Mutating a nanobody against Synaptojanin-2-binding protein

Target, Synaptojanin-2-binding protein: MNGDVRYLSEEVEIQLKRGPTGLGFNIVGGIDQLYISKDAAIIVTKIKPDGAAHTDGRLQEGDKILKINEHDLRNITHQQAVELFRNAGDDVTLTILQQVGVVSGCK

Starting nanobody, numbered sequentially along its chain: EVQLVESGGGLVQAGGSLRLFCAASGFDDDDDAVAWLRQAPGKRREWVALIFSGGRIIYADSVKDRFTISRDNAKNTVSLQMNSLKPEDTAIYFCARPYEEFETLWGQGTQVTVSS

Modelled complex:
């Protein structure tokens, strides 16, 4: 059982409420960084300890953000993604692609 | 005020090794995610390696098993050990890290040239 470990990716929808210190994460990626990342994914690089994302606990470093609210992030530039996050308002829904851990369920 | 400085580049023969350093100053946090990227002549920038604040590391397939990223939080530096270098690794190497909410700051880069 413990010798066969693989990782799965799942789309997950999470809701964050913007706090006084913001959503509290940083990103890389976008179509203008495609050659850097090989795909144009918006990828979470940092989660700030006191921000809304950290408090919620579901967003993780390395997650790909596919959508924010109704906006698709798969074909936009890095700066366009930043602007969408900045202008998303206080109630934010993220659709993310997340590696969800070990298939066997064993540590 | 805030500054990223890459160093350790140079000329090396194929099969050789180099170690690059990314030094950060003026930042409030010393455990941020750090990425290494490179830009070869006539090509666009490509991602090389990323170390997250929690210590998780990912590498581009082209450098996996040859390059090793590591962090020294006491010195607020990240290094990239590059072994078994190939002429295809010739590029300007940049480090990048979070700076403002959502945003990323880049250094000026350090040149690595691998001769055959």

Every structure and binding outcome here comes from a model, and none is measured.

Q: Does the nanobody mutant with G54->S in CDR2 and P98->D and E100->G in CDR3 retain, exceed or fall short of the starting sequence's binding?

A: It is predicted to fall short. In the start, P98 rests on target N26 and K46, E100 makes a backbone hydrogen bond to N26, and G54 grazes target E61. The mutant has no reliable pose, so its contacts cannot explain the loss.

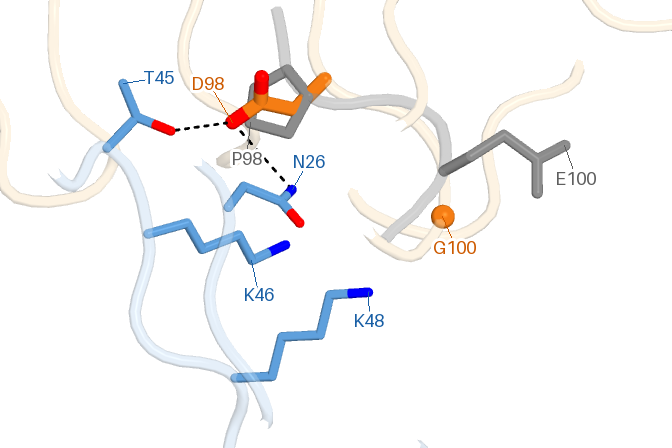
P98->D and E100->G near target N26, T45, K46 and K48, with old side chains gray, new ones orange and target residues blue. In every panel, a dashed line is a polar contact in that particular model; a bond that most other predictions lack is treated as absent in the text.

Q: What's the likely effect of F52->Y and R56->P in CDR2 with F102->I in CDR3?

A: Likely a large loss in binding. F52 originally lies against target T45, E61 and G62, and R56 hydrogen-bonds to the E61 backbone. F102 nestles among target L23, F25, V82, F85 and R86. Losing that ring may matter, but the mutant cannot be placed confidently and no mutation is isolated.

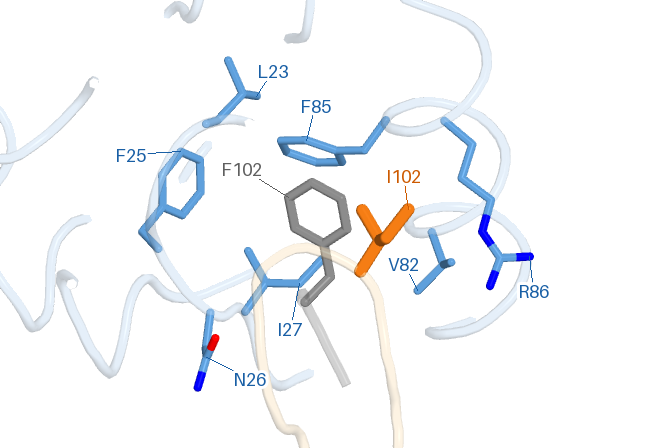
F102->I beside target L23, F25, I27, V82, F85 and R86.

Q: Could A33->Y in CDR1, with F52->N and E103->N, give the binder a tighter hold?

A: No, a much looser hold is predicted. The binder's small A33 sits against target T45, while E103, in CDR3, forms a salt bridge with target R86. Tyrosine might crowd T45, but with no dependable pose the cause stays open.

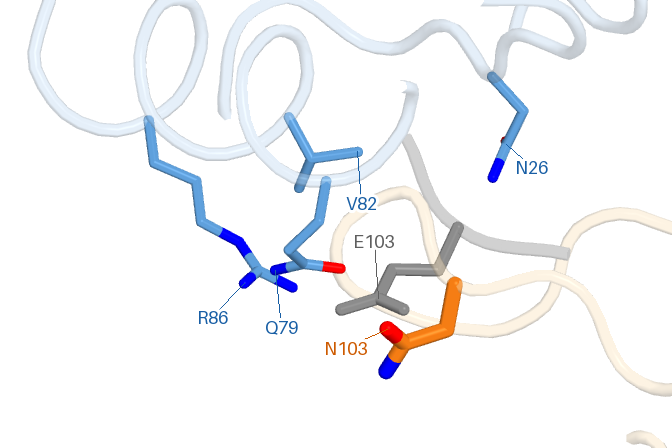
E103->N, laid onto the earlier design's pose, near target N26, Q79, V82 and R86.

Q: Does E103->D alone retain, exceed or fall short of the starting sequence's binding?

A: It exceeds it in the prediction. The shorter acid keeps the backbone hydrogen bond to target N26 and the contact with V82, while trading the R86 salt bridge for a hydrogen bond to H78. That bridge seems dispensable. This mutant becomes the parent sequence, on which further mutations are made.

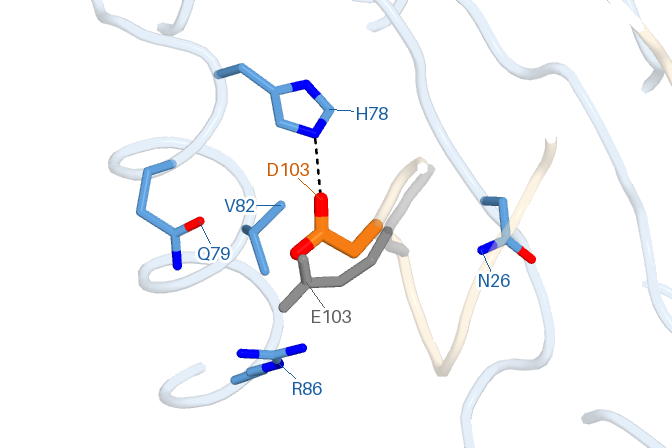
E103->D among target N26, H78, Q79, V82 and R86.

Q: What's the likely effect of P98->N?

A: Likely a large loss in binding. Proline lies against target N26 and K46, whereas the asparagine mutant has no credible pose. Proline restricts its own backbone, so it may shape CDR3 as well as supply a nonpolar surface.

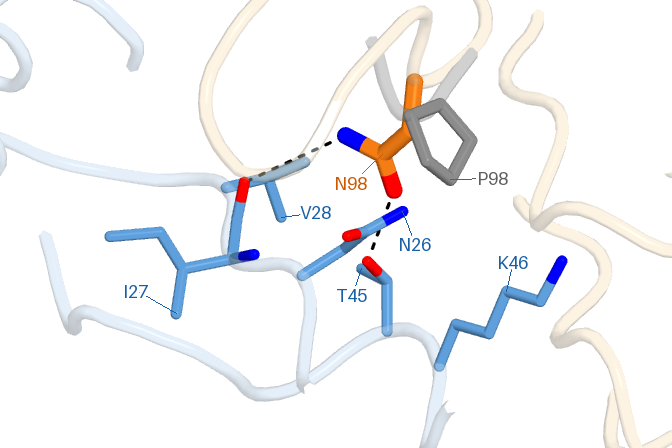
P98->N near target N26, I27, V28, T45 and K46.

Q: Could F52->H, E100->V and E101->W tighten the hold?

A: No, the modelled hold is far looser. In the parent sequence, E100 forms a salt bridge with target R86, and E101 hydrogen-bonds to the backbone of target L23 and G24. Both acids go along with the phenyl ring at 52, and no trustworthy pose shows which loss matters.

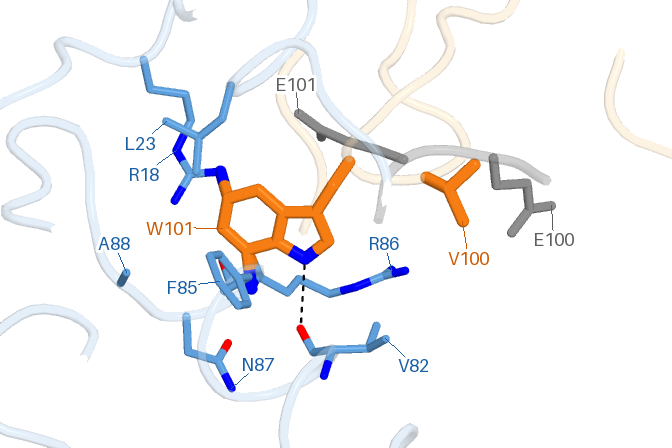
E101->W and E100->V near target R18, L23, V82, F85 and R86.

Q: Does the mutant with G54->S, A96->V and D103->L retain, exceed or fall short of the parent sequence's binding?

A: It is computed to exceed it. S54 adds a hydrogen bond to target E61, which glycine only brushed. V96, at the base of CDR3, comes just within reach of target Q33, and framework W47 gains contact with target L34. L103 loses aspartate's hydrogen bonds and only skims target H78, V82 and R86, so an acid appears unnecessary there. The credit cannot be divided, and all three mutations join the parent sequence.

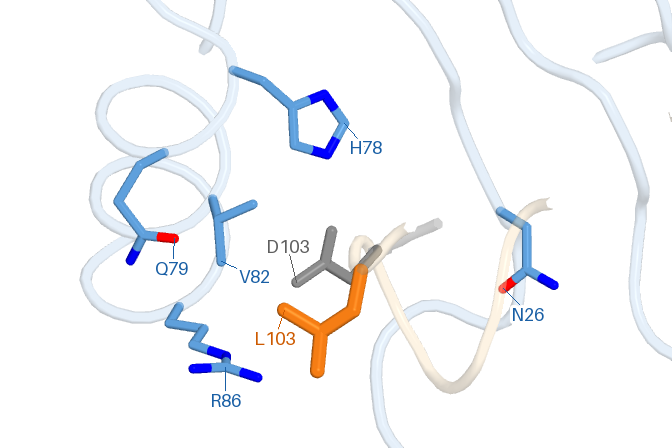
D103->L beside target N26, H78, Q79, V82 and R86.

Q: What's the likely effect of D31->N in CDR1, with S53->G and F102->Y?

A: Likely a gain in binding. Y102 keeps an aromatic ring against target F25, I27, V82 and F85, reaches R86, and hydrogen-bonds to the L23 backbone as the binder's E101 lets go of it. Tyrosine plausibly suits a greasy pocket edged by polar backbone. The backbone hydrogen bond to target K46 passes from binder position 31 to D30, and G53, like serine, hardly meets target E61. None is tested alone here, and all three enter the parent sequence.

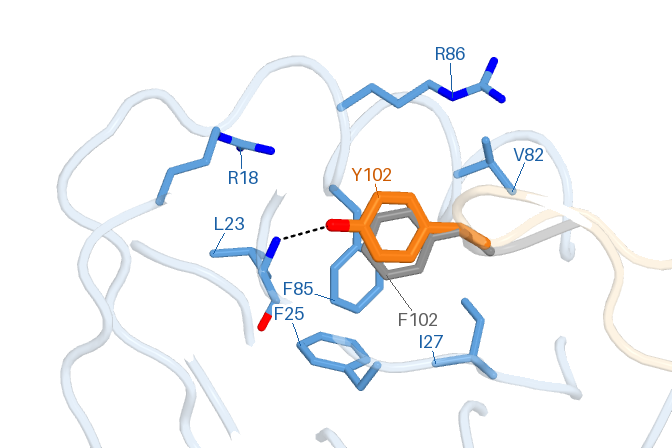
F102->Y among target R18, L23, F25, I27, V82, F85 and R86.

Q: Could D29->S in CDR1, with F52->P and R56->I, give a tighter hold?

A: No, a far looser one is expected. Serine cannot reproduce D29's salt bridge with target K46, and proline lacks the broad ring that F52 lays over target I43, T45, E61 and G62. R56 has only marginal contacts by now. The mutant's pose is too uncertain to assign blame.

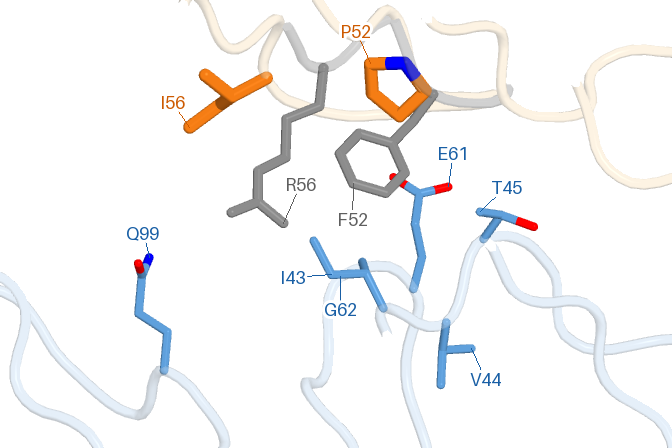
F52->P and R56->I, laid onto the earlier design's pose, near target I43, T45, E61, G62 and Q99.

Q: Does the mutant with D32->N in CDR1, I58->F in CDR2 and T104->V in CDR3 retain, exceed or fall short of the parent sequence's binding?

A: It is predicted to fall far short. N32 preserves aspartate's contacts with target N26, T45 and K46, and F58 newly reaches target I36. T104 sits snugly against target V28, Q33 and H78 and hydrogen-bonds to Q33, but valine, lacking the hydroxyl, makes only glancing contact. Framework W106 also leaves Q33. Loosening of this patch may contribute, though the other mutations could too.

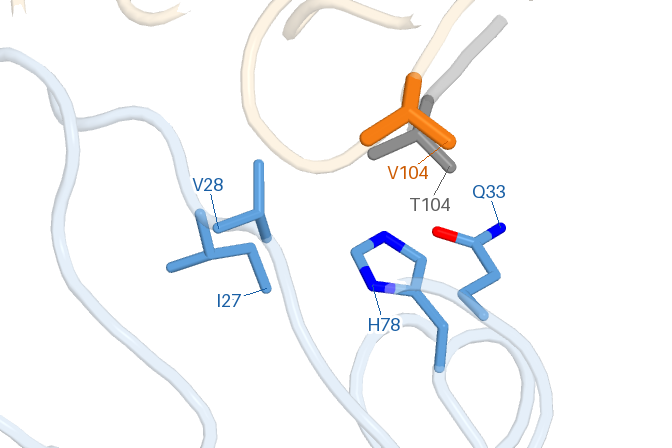
T104->V beside target I27, V28, Q33 and H78.

Q: What's the likely effect of D30->V, P98->N and Y102->F?

A: Likely a large loss in binding. The pose shifts, V30 drops the backbone hydrogen bond to target K46, and F102 keeps target I27 and V82 but loses L23, F25, F85 and R86. N98 finds hydrogen bonds to target T45 and the I27 backbone, yet P98->N was already costly alone, making it a reasonable suspect.

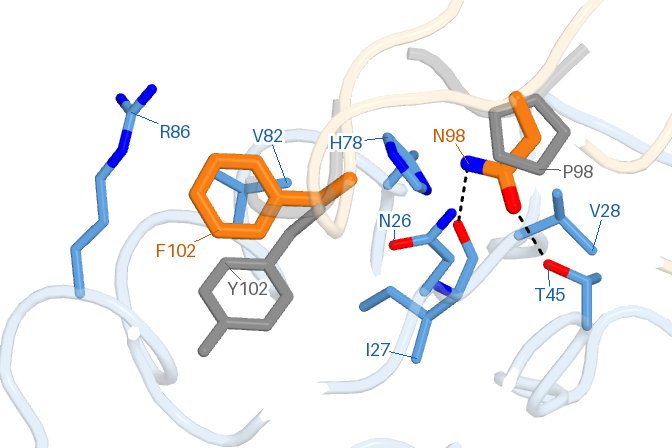
Y102->F and P98->N near target N26, I27, V28, T45, H78, V82 and R86.

Q: Could F52->Q give the binder a tighter hold?

A: No, the predicted hold is much looser. Glutamine hydrogen-bonds to the backbone of target V44 and still meets E61, but gives up I43, T45 and G62. This lone mutation suggests that a new hydrogen bond cannot replace the flat, nonpolar face of phenylalanine.

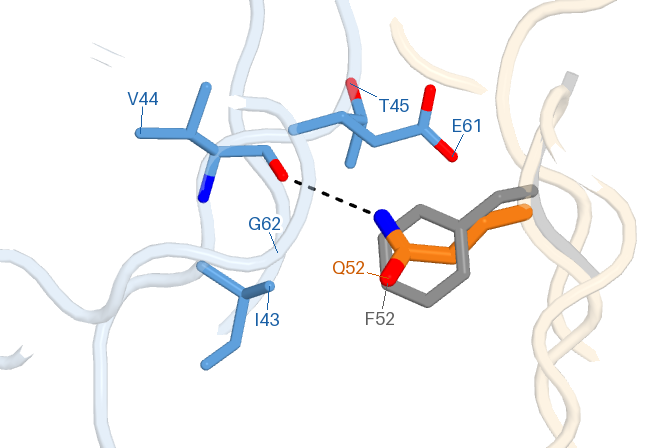
F52->Q against target I43, V44, T45, E61 and G62.

Q: Does the mutant with D30->I, F52->D and E101->Y retain, exceed or fall short of the parent sequence's binding?

A: Its computed binding falls far short. In the parent sequence, D30 and E101 make backbone hydrogen bonds to target K46 and R86, respectively. D52 removes the ring and could put like charges together at target E61, but that is inference, since no convincing pose emerges.

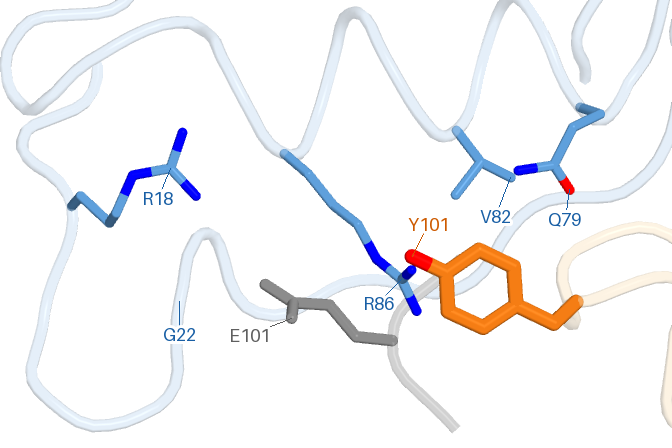
E101->Y, laid onto the earlier design's pose, near target R18, G22, Q79, V82 and R86.

Q: What's the likely effect of G53->R?

A: Likely no real change in binding. Glycine grazes target E61, and arginine merely grazes E61 and K46, forming no salt bridge. Backbone hydrogen bonds gained nearby may offset contacts lost by the binder's F52 and Y102. The parent sequence keeps G53.

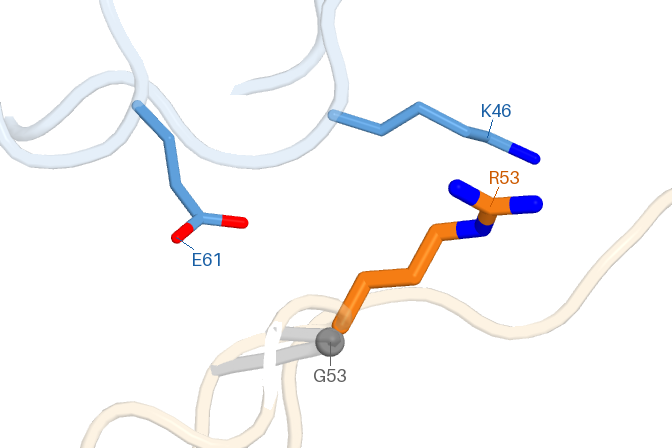
G53->R near target K46 and E61.

Q: Could Y102->N tighten the hold?

A: No, a looser hold is predicted. Asparagine touches target N26 and hydrogen-bonds to the I27 backbone, but no longer reaches L23, F25, V82, F85 or R86. The neighboring binder residues L103 and T104 lose contacts too. A small polar side chain probably leaves this pocket underfilled.

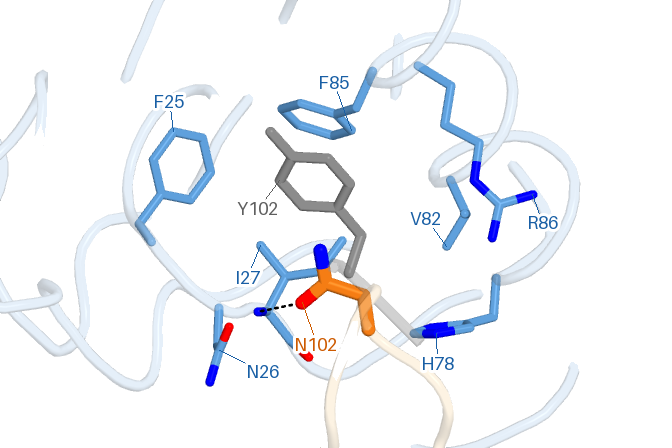
Y102->N among target F25, N26, I27, H78, V82, F85 and R86.

Q: Does the mutant with D30->E, D32->N and S54->Q retain, exceed or fall short of the parent sequence's binding?

A: It falls short in the model. E30 and N32 keep their predecessors' contacts, while Q54 bonds to target E61 through its backbone instead of a serine hydroxyl. The binder's E101 loses its bond to target R86, and E100 gains one to N26. Less negative charge near target K46 might matter, but these contacts do not clearly explain the loss.

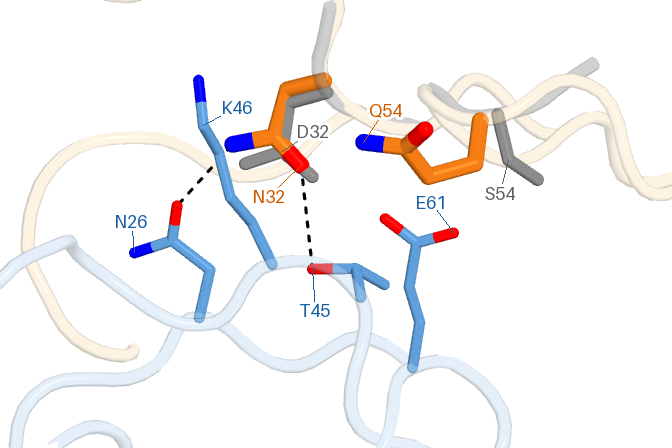
D32->N and S54->Q near target N26, T45, K46 and E61.

The best design overall carries D31->N, S53->G, G54->S, A96->V, F102->Y and E103->L. It is predicted to bind far better than the start, with moderate confidence in the modelled interface.

Final sequence: EVQLVESGGGLVQAGGSLRLFCAASGFDDDNDAVAWLRQAPGKRREWVALIFGSGRIIYADSVKDRFTISRDNAKNTVSLQMNSLKPEDTAIYFCVRPYEEYLTLWGQGTQVTVSS

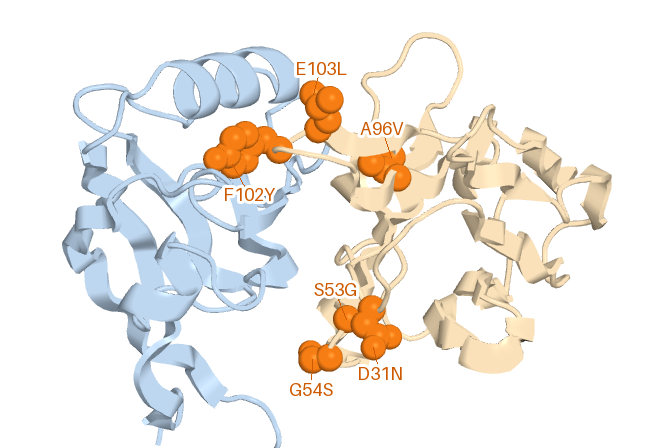
The whole final complex, with the target pale blue, the binder pale orange and side chains that differ from the start as orange spheres.

For this target, the predictions favor three binder residues most clearly: phenylalanine at 52 over target I43, T45, E61 and G62; proline at 98 against target N26, V28 and T45; and an aromatic ring at 102, tyrosine in the best design, in the pocket around target F25, I27, V82 and F85. Avoid polar replacements such as Q52, N98 and N102, which lower predicted binding even where they form new hydrogen bonds.

Evidence from combined mutations more tentatively favors keeping the binder's D29, D30 and D32 near target K46, a small hydroxyl at 54 for target E61, and threonine at 104 for target Q33. Binder position 53 looks tolerant, and position 103 accepts aspartate or leucine without needing a salt bridge to target R86.